# Fitting a minibinder to a BLUF domain protein

How can a small protein cover a greasy patch while also satisfying the polar groups around it? On this target, a BLUF domain-containing protein from Sphingobacteriaceae, the site mixes hydrophobic side chains from strands and a helix with charged residues and exposed backbone. Every structure here is computed, and every judgment about binding is inferred from those models rather than measured.

Target: MKYIIYMSTASMYFQTGMLETMLIHFRKNNEANKITGMMLFGDGIFLQVLEGNDRDVDTLIKKIKKDNRHHSVIQLDCQTIEERIFPDWSMGFKVASAEDFTAIKGFADPASPNFLPAQKGEQHPALSILKRFAESTRMT

Starting binder: DRVVFLFDAYRYVLREFRRRGYGVFDDPLLRIVLAEVEEDEDGDFRVTLEVYTRDDLYRFRFDRDGLLSVERRPLTAEERQ

In silico complex, binder last:
Amino acid sequence: MKYIIYMSTASMYFQTGMLETMLIHFRKNNEANKITGMMLFGDGIFLQVLEGNDRDVDTLIKKIKKDNRHHSVIQLDCQTIEERIFPDWSMGFKVASAEDFTAIKGFADPASPNFLPAQKGEQHPALSILKRFAESTRMT
Amino acid sequence: DRVVFLFDAYRYVLREFRRRGYGVFDDPLLRIVLAEVEEDEDGDFRVTLEVYTRDDLYRFRFDRDGLLSVERRPLTAEERQ
């Protein structure tokens, strides 16, 4: 089992309804393939953490790289893991700014103390970068 | 932390292009590529991000202290597709 962290740049302006439709599709596919993770969006940037079986994660990344709704995809990290960071989340969704995304299922305010789920080990690279993303984008 | 460093470098490059207006408004093919990650014997690393615009390639190099250099050249015919 592994996780991958990547970031990318949105190719278009995402209205709330477009994001909701995208998340519904991602959640269904992730549940079918036992993939869990978190997606943050803010300032035109996507940050995703994906975890699951090695083959299933690799297959998903290939599809993600071909998705024309974003570009400039770079991998920030990839590590073998024994335990999931987001075991109960087929795809969590967070928005760094206070926009009209609060109606989206799975939305959480980045400024909230409960922004990230409780995790084992506070120095996990995925948690560190999620915190950094929230800090860098919540004021714009 | 390598992950945070890469994230910060990427954001820097994206913000610089947004501020400068180079092809951002009229060039939908803006593309950021992670070209090199080099680590020295002391565990310090350097990162090269390349930005492909409609007409030019930019190379941004970073170390722990920040931006080292920015180079710009025209795209080759092959790079234009």

The 81-residue binder lays its first helix across the site, with a loop and strand alongside. Each design mutates the parent, the best binder so far, and is compared with it.

## Design 1

Together, p.Leu6Ile and p.Phe7Leu score below the parent. Binder position 6 still touches target Leu76, but neighboring helix residue 7 keeps target Met7 and Phe133 while losing Ile129 and Arg132. Leucine may fill this hydrophobic patch less completely.

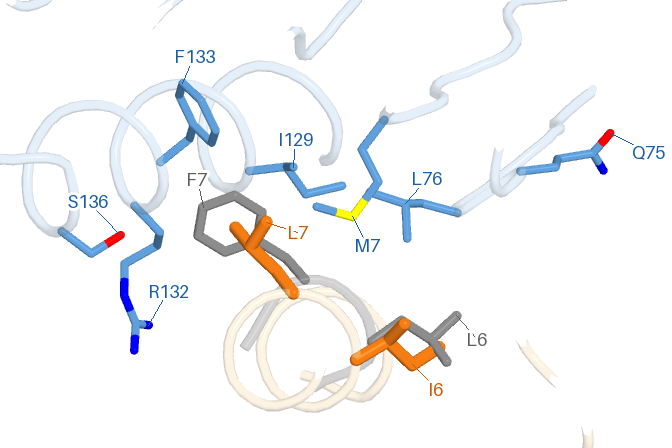
Mutations p.Leu6Ile and p.Phe7Leu near target Met7, Leu76 and Phe133, with old side chains gray, new ones orange and target residues blue. Each close-up shows one of several predicted models, with close polar atoms joined by dashes; only those that persist from model to model count as bonds in the text.

## Design 2

For p.Phe7Leu with p.Asp8Gln, the predicted effect is negative. The leucine reaches only target Phe133, and neutral glutamine gives up the helix's salt bridge to target Arg132. Either loss could matter.

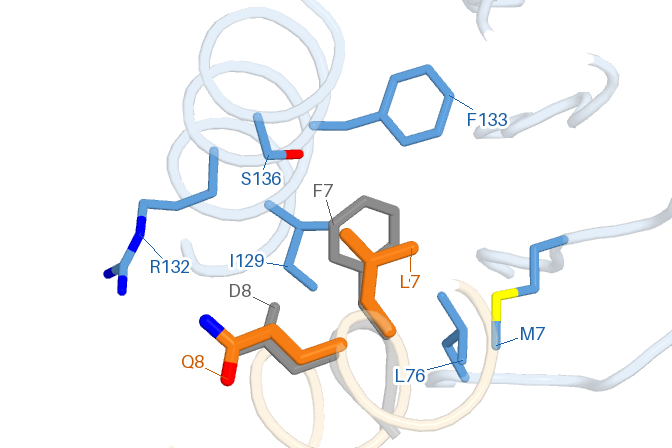
Mutations p.Phe7Leu and p.Asp8Gln near target Met7, Arg132 and Phe133.

## Design 3

The mutation p.Arg11Pro scores far below the parent. Binder Arg11 rested against target Ile45; with proline, the complex cannot be placed reliably. Lacking a backbone NH, proline probably disrupts the binding helix.

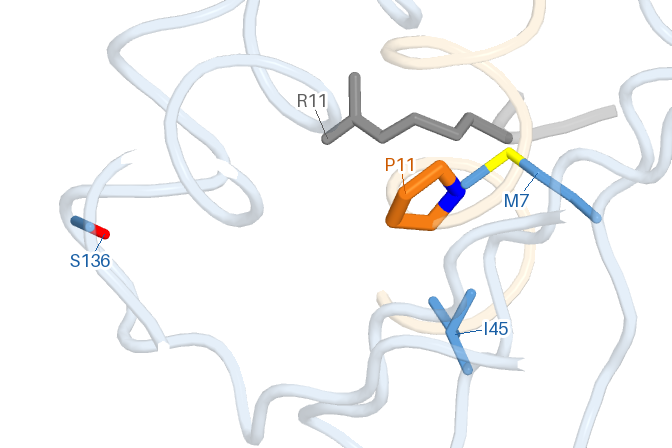
Mutation p.Arg11Pro near target Met7, Ile45 and Ser136.

## Design 4

On its own, p.Asp26Thr is expected to enhance affinity and is carried forward. This loop position had no lasting contact and now grazes target Ser11 and Tyr13, while binder Phe25 settles against target Thr9 and Gly44. Removing the charge may let the loop sit closer.

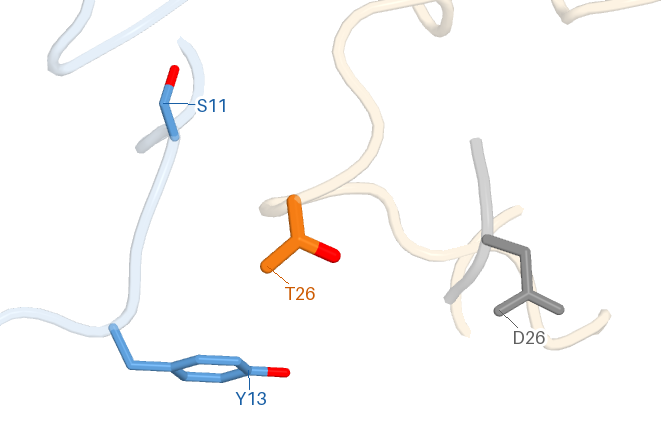
Mutation p.Asp26Thr near target Ser11 and Tyr13, with the old binder laid onto the new pose.

## Design 5

The pair p.Val3Ala and p.Gly23Asp scores above the parent, and both are kept. In the helix, alanine retains target Leu76 but releases Asp77 and Ile129. In the loop, aspartate adds a hydrogen bond to target Tyr13, and binder Phe25 gains a backbone bond to target His71. Firmer loop anchoring is plausible, though neither mutation is tested alone.

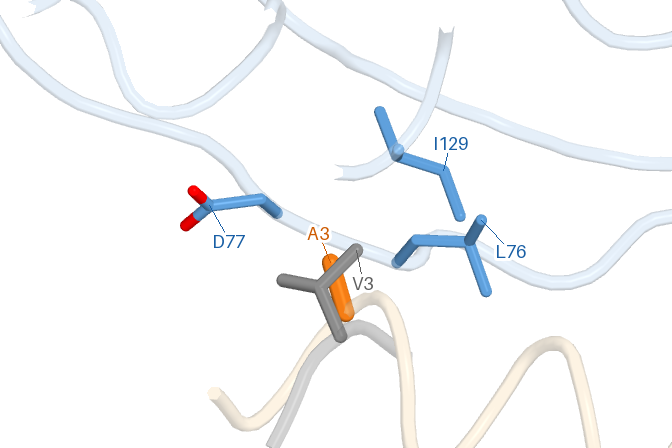
Mutation p.Val3Ala near target Leu76, Asp77 and Ile129.

## Design 6

Combining p.Val24Ile, p.Leu30Gln and p.Leu49Ala has a strongly negative predicted effect. Binder loop positions 24 and 25 lose their backbone hydrogen bonds to target His71, suggesting a displaced loop. Binder Gln30 only brushes that histidine, and Ala49, in the second strand, loses a faint contact with target Ile74.

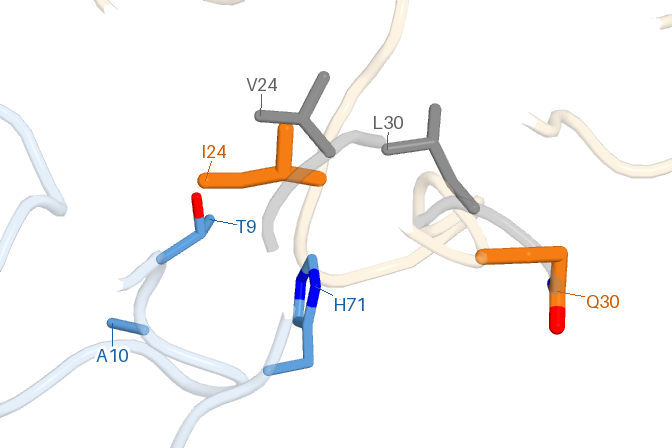
Mutations p.Val24Ile and p.Leu30Gln near target Thr9, Ala10 and His71.

## Design 7

With p.Phe7Met, p.Phe25Val and p.Leu30Phe, the design scores about level with the parent, which stays. Methionine preserves the phenylalanine's contacts except target Ile129. Binder Val25 shifts toward target Ser11 and Met12 while keeping Tyr13 and the backbone bond to His71. Binder position 30 remains peripheral.

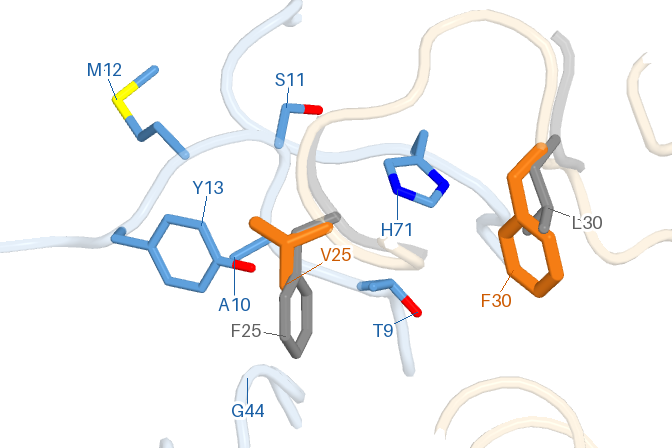
Mutations p.Phe25Val and p.Leu30Phe near target Ser11, Met12, Tyr13 and His71.

## Design 8

Introducing p.Val4Thr and p.Tyr10Phe is expected to reduce affinity. Binder position 4 keeps target Ile129 and Arg132 but loses Ser128. The ring at helix position 10 still packs, but its hydrogen bonds to target Thr9 and the Ser72 backbone vanish with the hydroxyl, the likelier cost.

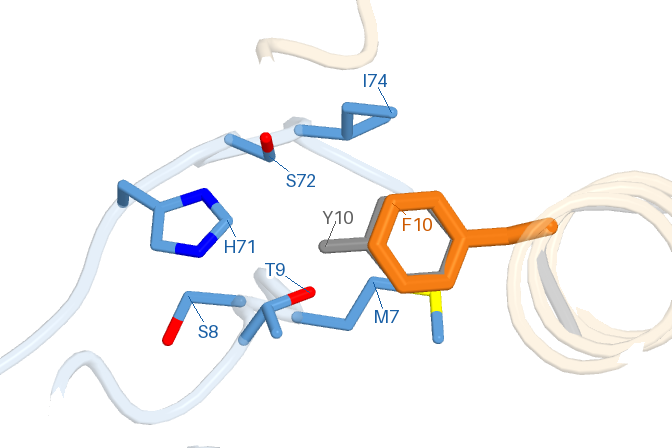
Mutation p.Tyr10Phe near target Met7, Thr9, Ser72 and Ile74.

## Design 9

The trio p.Asp1Thr, p.Ala3Lys and p.Arg31Glu scores below the parent. Lysine adds a salt bridge to target Asp77 and a hydrogen bond to the Pro125 backbone, and binder Glu31 leans on target Ser72. Binder positions 1 and 4 lose target Ser128 and Ile129, respectively. The contacts do not readily explain the decline.

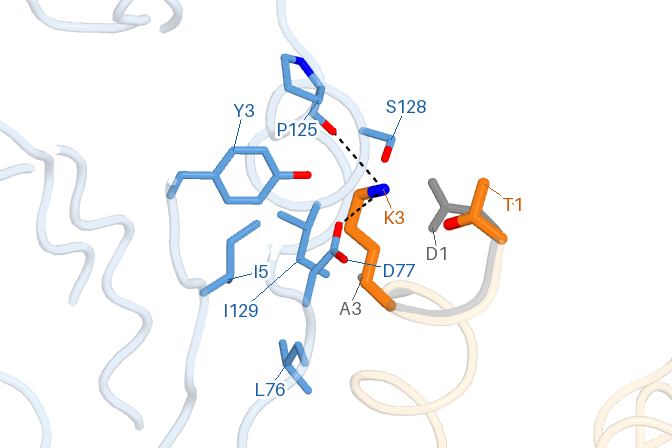
Mutations p.Asp1Thr and p.Ala3Lys near target Asp77, Pro125 and Ser128.

## Design 10

The predicted effect of p.Phe25Tyr, p.Leu34Met and p.Leu49Met is negative. Tyrosine gains a hydrogen bond to the target Asp43 backbone but loses Ala10. Both strand methionines make less contact with target Ile74 than the leucines did, although other binder residues move in. Looser strand packing may contribute.

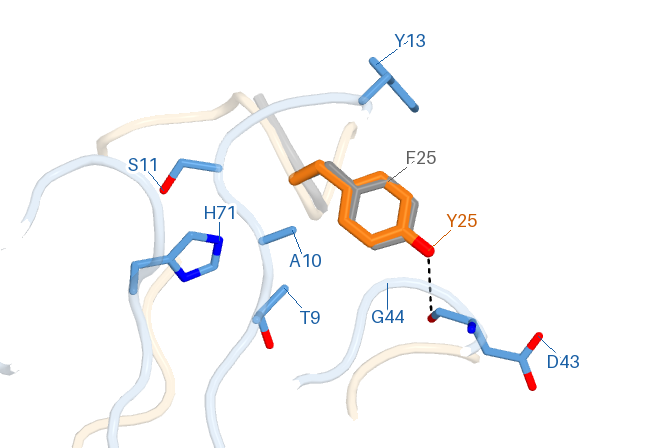
Mutation p.Phe25Tyr near target Ala10, Tyr13 and Asp43.

## Design 11

Pairing p.Phe7Met with p.Leu30Phe leaves predicted affinity essentially unchanged, and the parent stands. Methionine again spans target Met7, Arg132 and Phe133, while binder Phe30 skims target His71 and Ser72. Since design 7 differs only by p.Phe25Val, that mutation looks roughly neutral in this background.

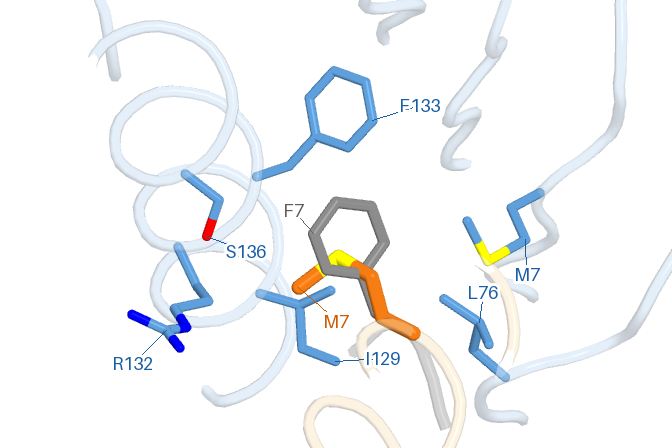
Mutation p.Phe7Met near target Met7, Arg132 and Phe133.

## Design 12

Together, p.Arg11Ile, p.Phe25Val and p.Asp42Asn score above the parent, and all are carried forward. Isoleucine trades target Ile45 for Met7 and removes a positive charge near target Arg132, plausibly relieving repulsion. Binder Val25 again meets target Ser11, Met12 and Tyr13, while Asn42 makes no steady contact. Binder Arg2 also gains a hydrogen bond to the target Leu76 backbone. Individual contributions remain unresolved.

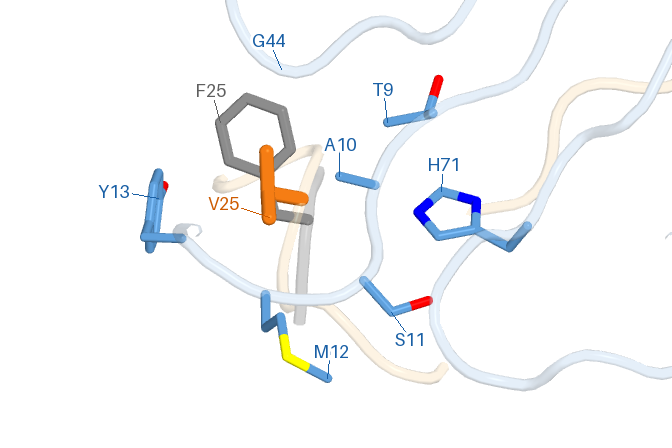
Mutation p.Phe25Val near target Ser11, Met12, Tyr13 and His71.

## Design 13

Alone, p.Leu30Val is expected to reduce affinity. Both side chains merely graze target His71 and Ser72, but binder Asp23 stops packing against target Tyr13. The effect may be indirect, through the loop's shape.

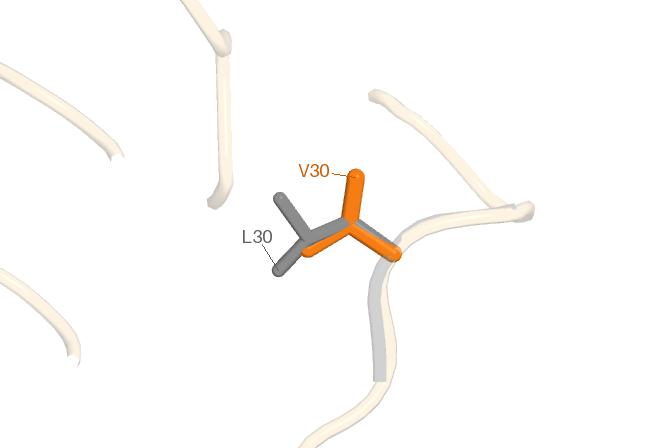
Mutation p.Leu30Val, with no target residue close enough to be drawn.

## Design 14

With p.Ile11Arg, p.Leu14Met and p.Asp23Phe, the predicted effect is negative. Arginine leaves target Met7 for Ser136, and methionine adds target Thr9 to its Ile45 contact. Phenylalanine forfeits both the hydrogen bond and the packing with target Tyr13. The losses at binder positions 11 and 23 could each contribute.

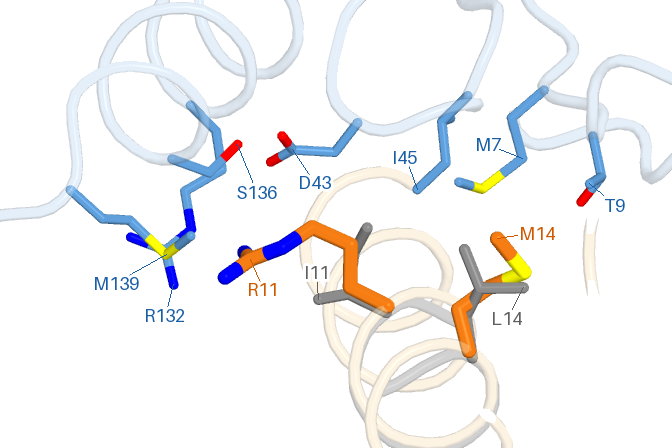
Mutations p.Ile11Arg and p.Leu14Met near target Met7, Thr9, Ile45 and Ser136.

## Design 15

The combination p.Arg15Gln, p.Val24Thr and p.Thr26Val scores far below the parent. Glutamine drops the helix's hydrogen bond to the target Ser136 backbone. The mutated loop residues keep their partners, yet binder Val25 loses its backbone bond to target His71 and Asp23 its packing on target Tyr13. Even similarly sized replacements may unsettle this loop.

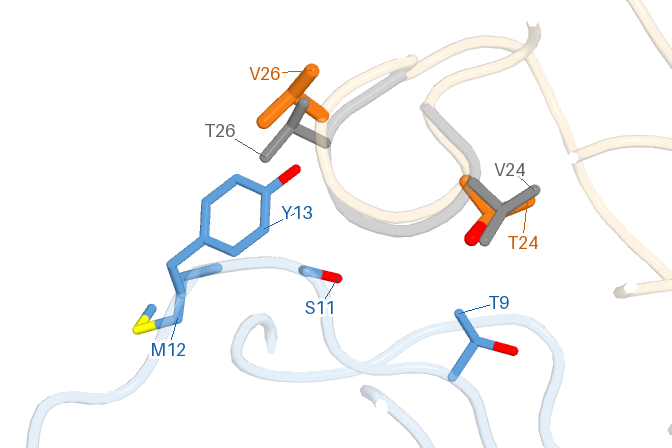
Mutations p.Val24Thr and p.Thr26Val near target Thr9, Ser11, Met12 and Tyr13.

## Design 16

Making p.Phe7Ile and p.Arg31Lys is expected to reduce affinity. Isoleucine picks up target Leu47 and Leu76 but abandons Met7, Arg132 and Ser136. In the strand, lysine gives up target His71 and only grazes Ser72. As with leucine, a branched side chain seems a poorer fit at binder position 7.

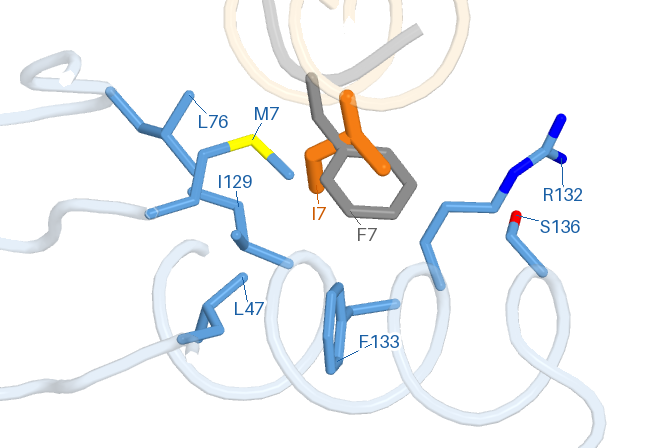
Mutation p.Phe7Ile near target Met7, Leu47, Leu76, Arg132 and Phe133.

## The resulting binder

Design 12 is the best overall, scoring far above the start with a confidently predicted interface. It carries p.Val3Ala, p.Arg11Ile, p.Gly23Asp, p.Phe25Val, p.Asp26Thr and p.Asp42Asn.

Final binder: DRAVFLFDAYIYVLREFRRRGYDVVTDPLLRIVLAEVEEDENGDFRVTLEVYTRDDLYRFRFDRDGLLSVERRPLTAEERQ

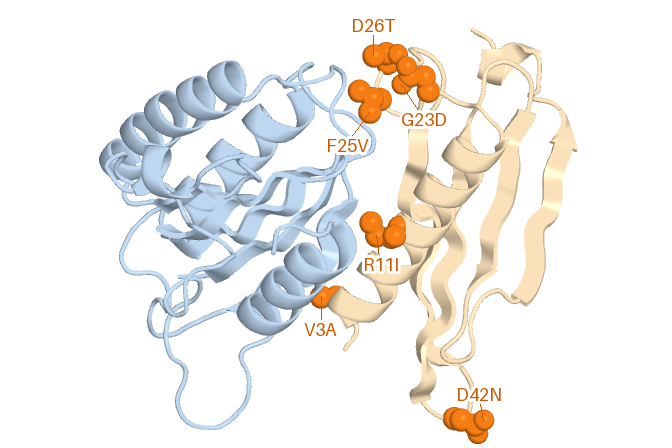
The whole final complex, with the target pale blue, the binder pale orange and side chains that differ from the start as orange spheres.

## What this target wants

The predictions favor an intact helix with phenylalanine, or possibly methionine, at binder position 7 against target Met7, Arg132 and Phe133. Binder Tyr10 supplies both packing and a hydrogen-bonding hydroxyl, while hydrophobic Ile11 and Leu14 cover target Met7 and Ile45. Around them, binder Asp8 pairs with target Arg132, Arg15 reaches the target Ser136 backbone, and a small residue suffices at position 3.

The favored loop presents Asp23 and Thr26 to target Tyr13, and the backbone of Val24 and Val25 to target His71. Binder Ile32 and Leu34 continue the interface along target Ser72 and Ile74.

The models argue against proline at binder position 11, valine at 30 and, less certainly because other mutations came with them, leucine or isoleucine at 7 and changes that loosen the loop. An added salt bridge or hydrogen bond does not by itself promise higher predicted affinity.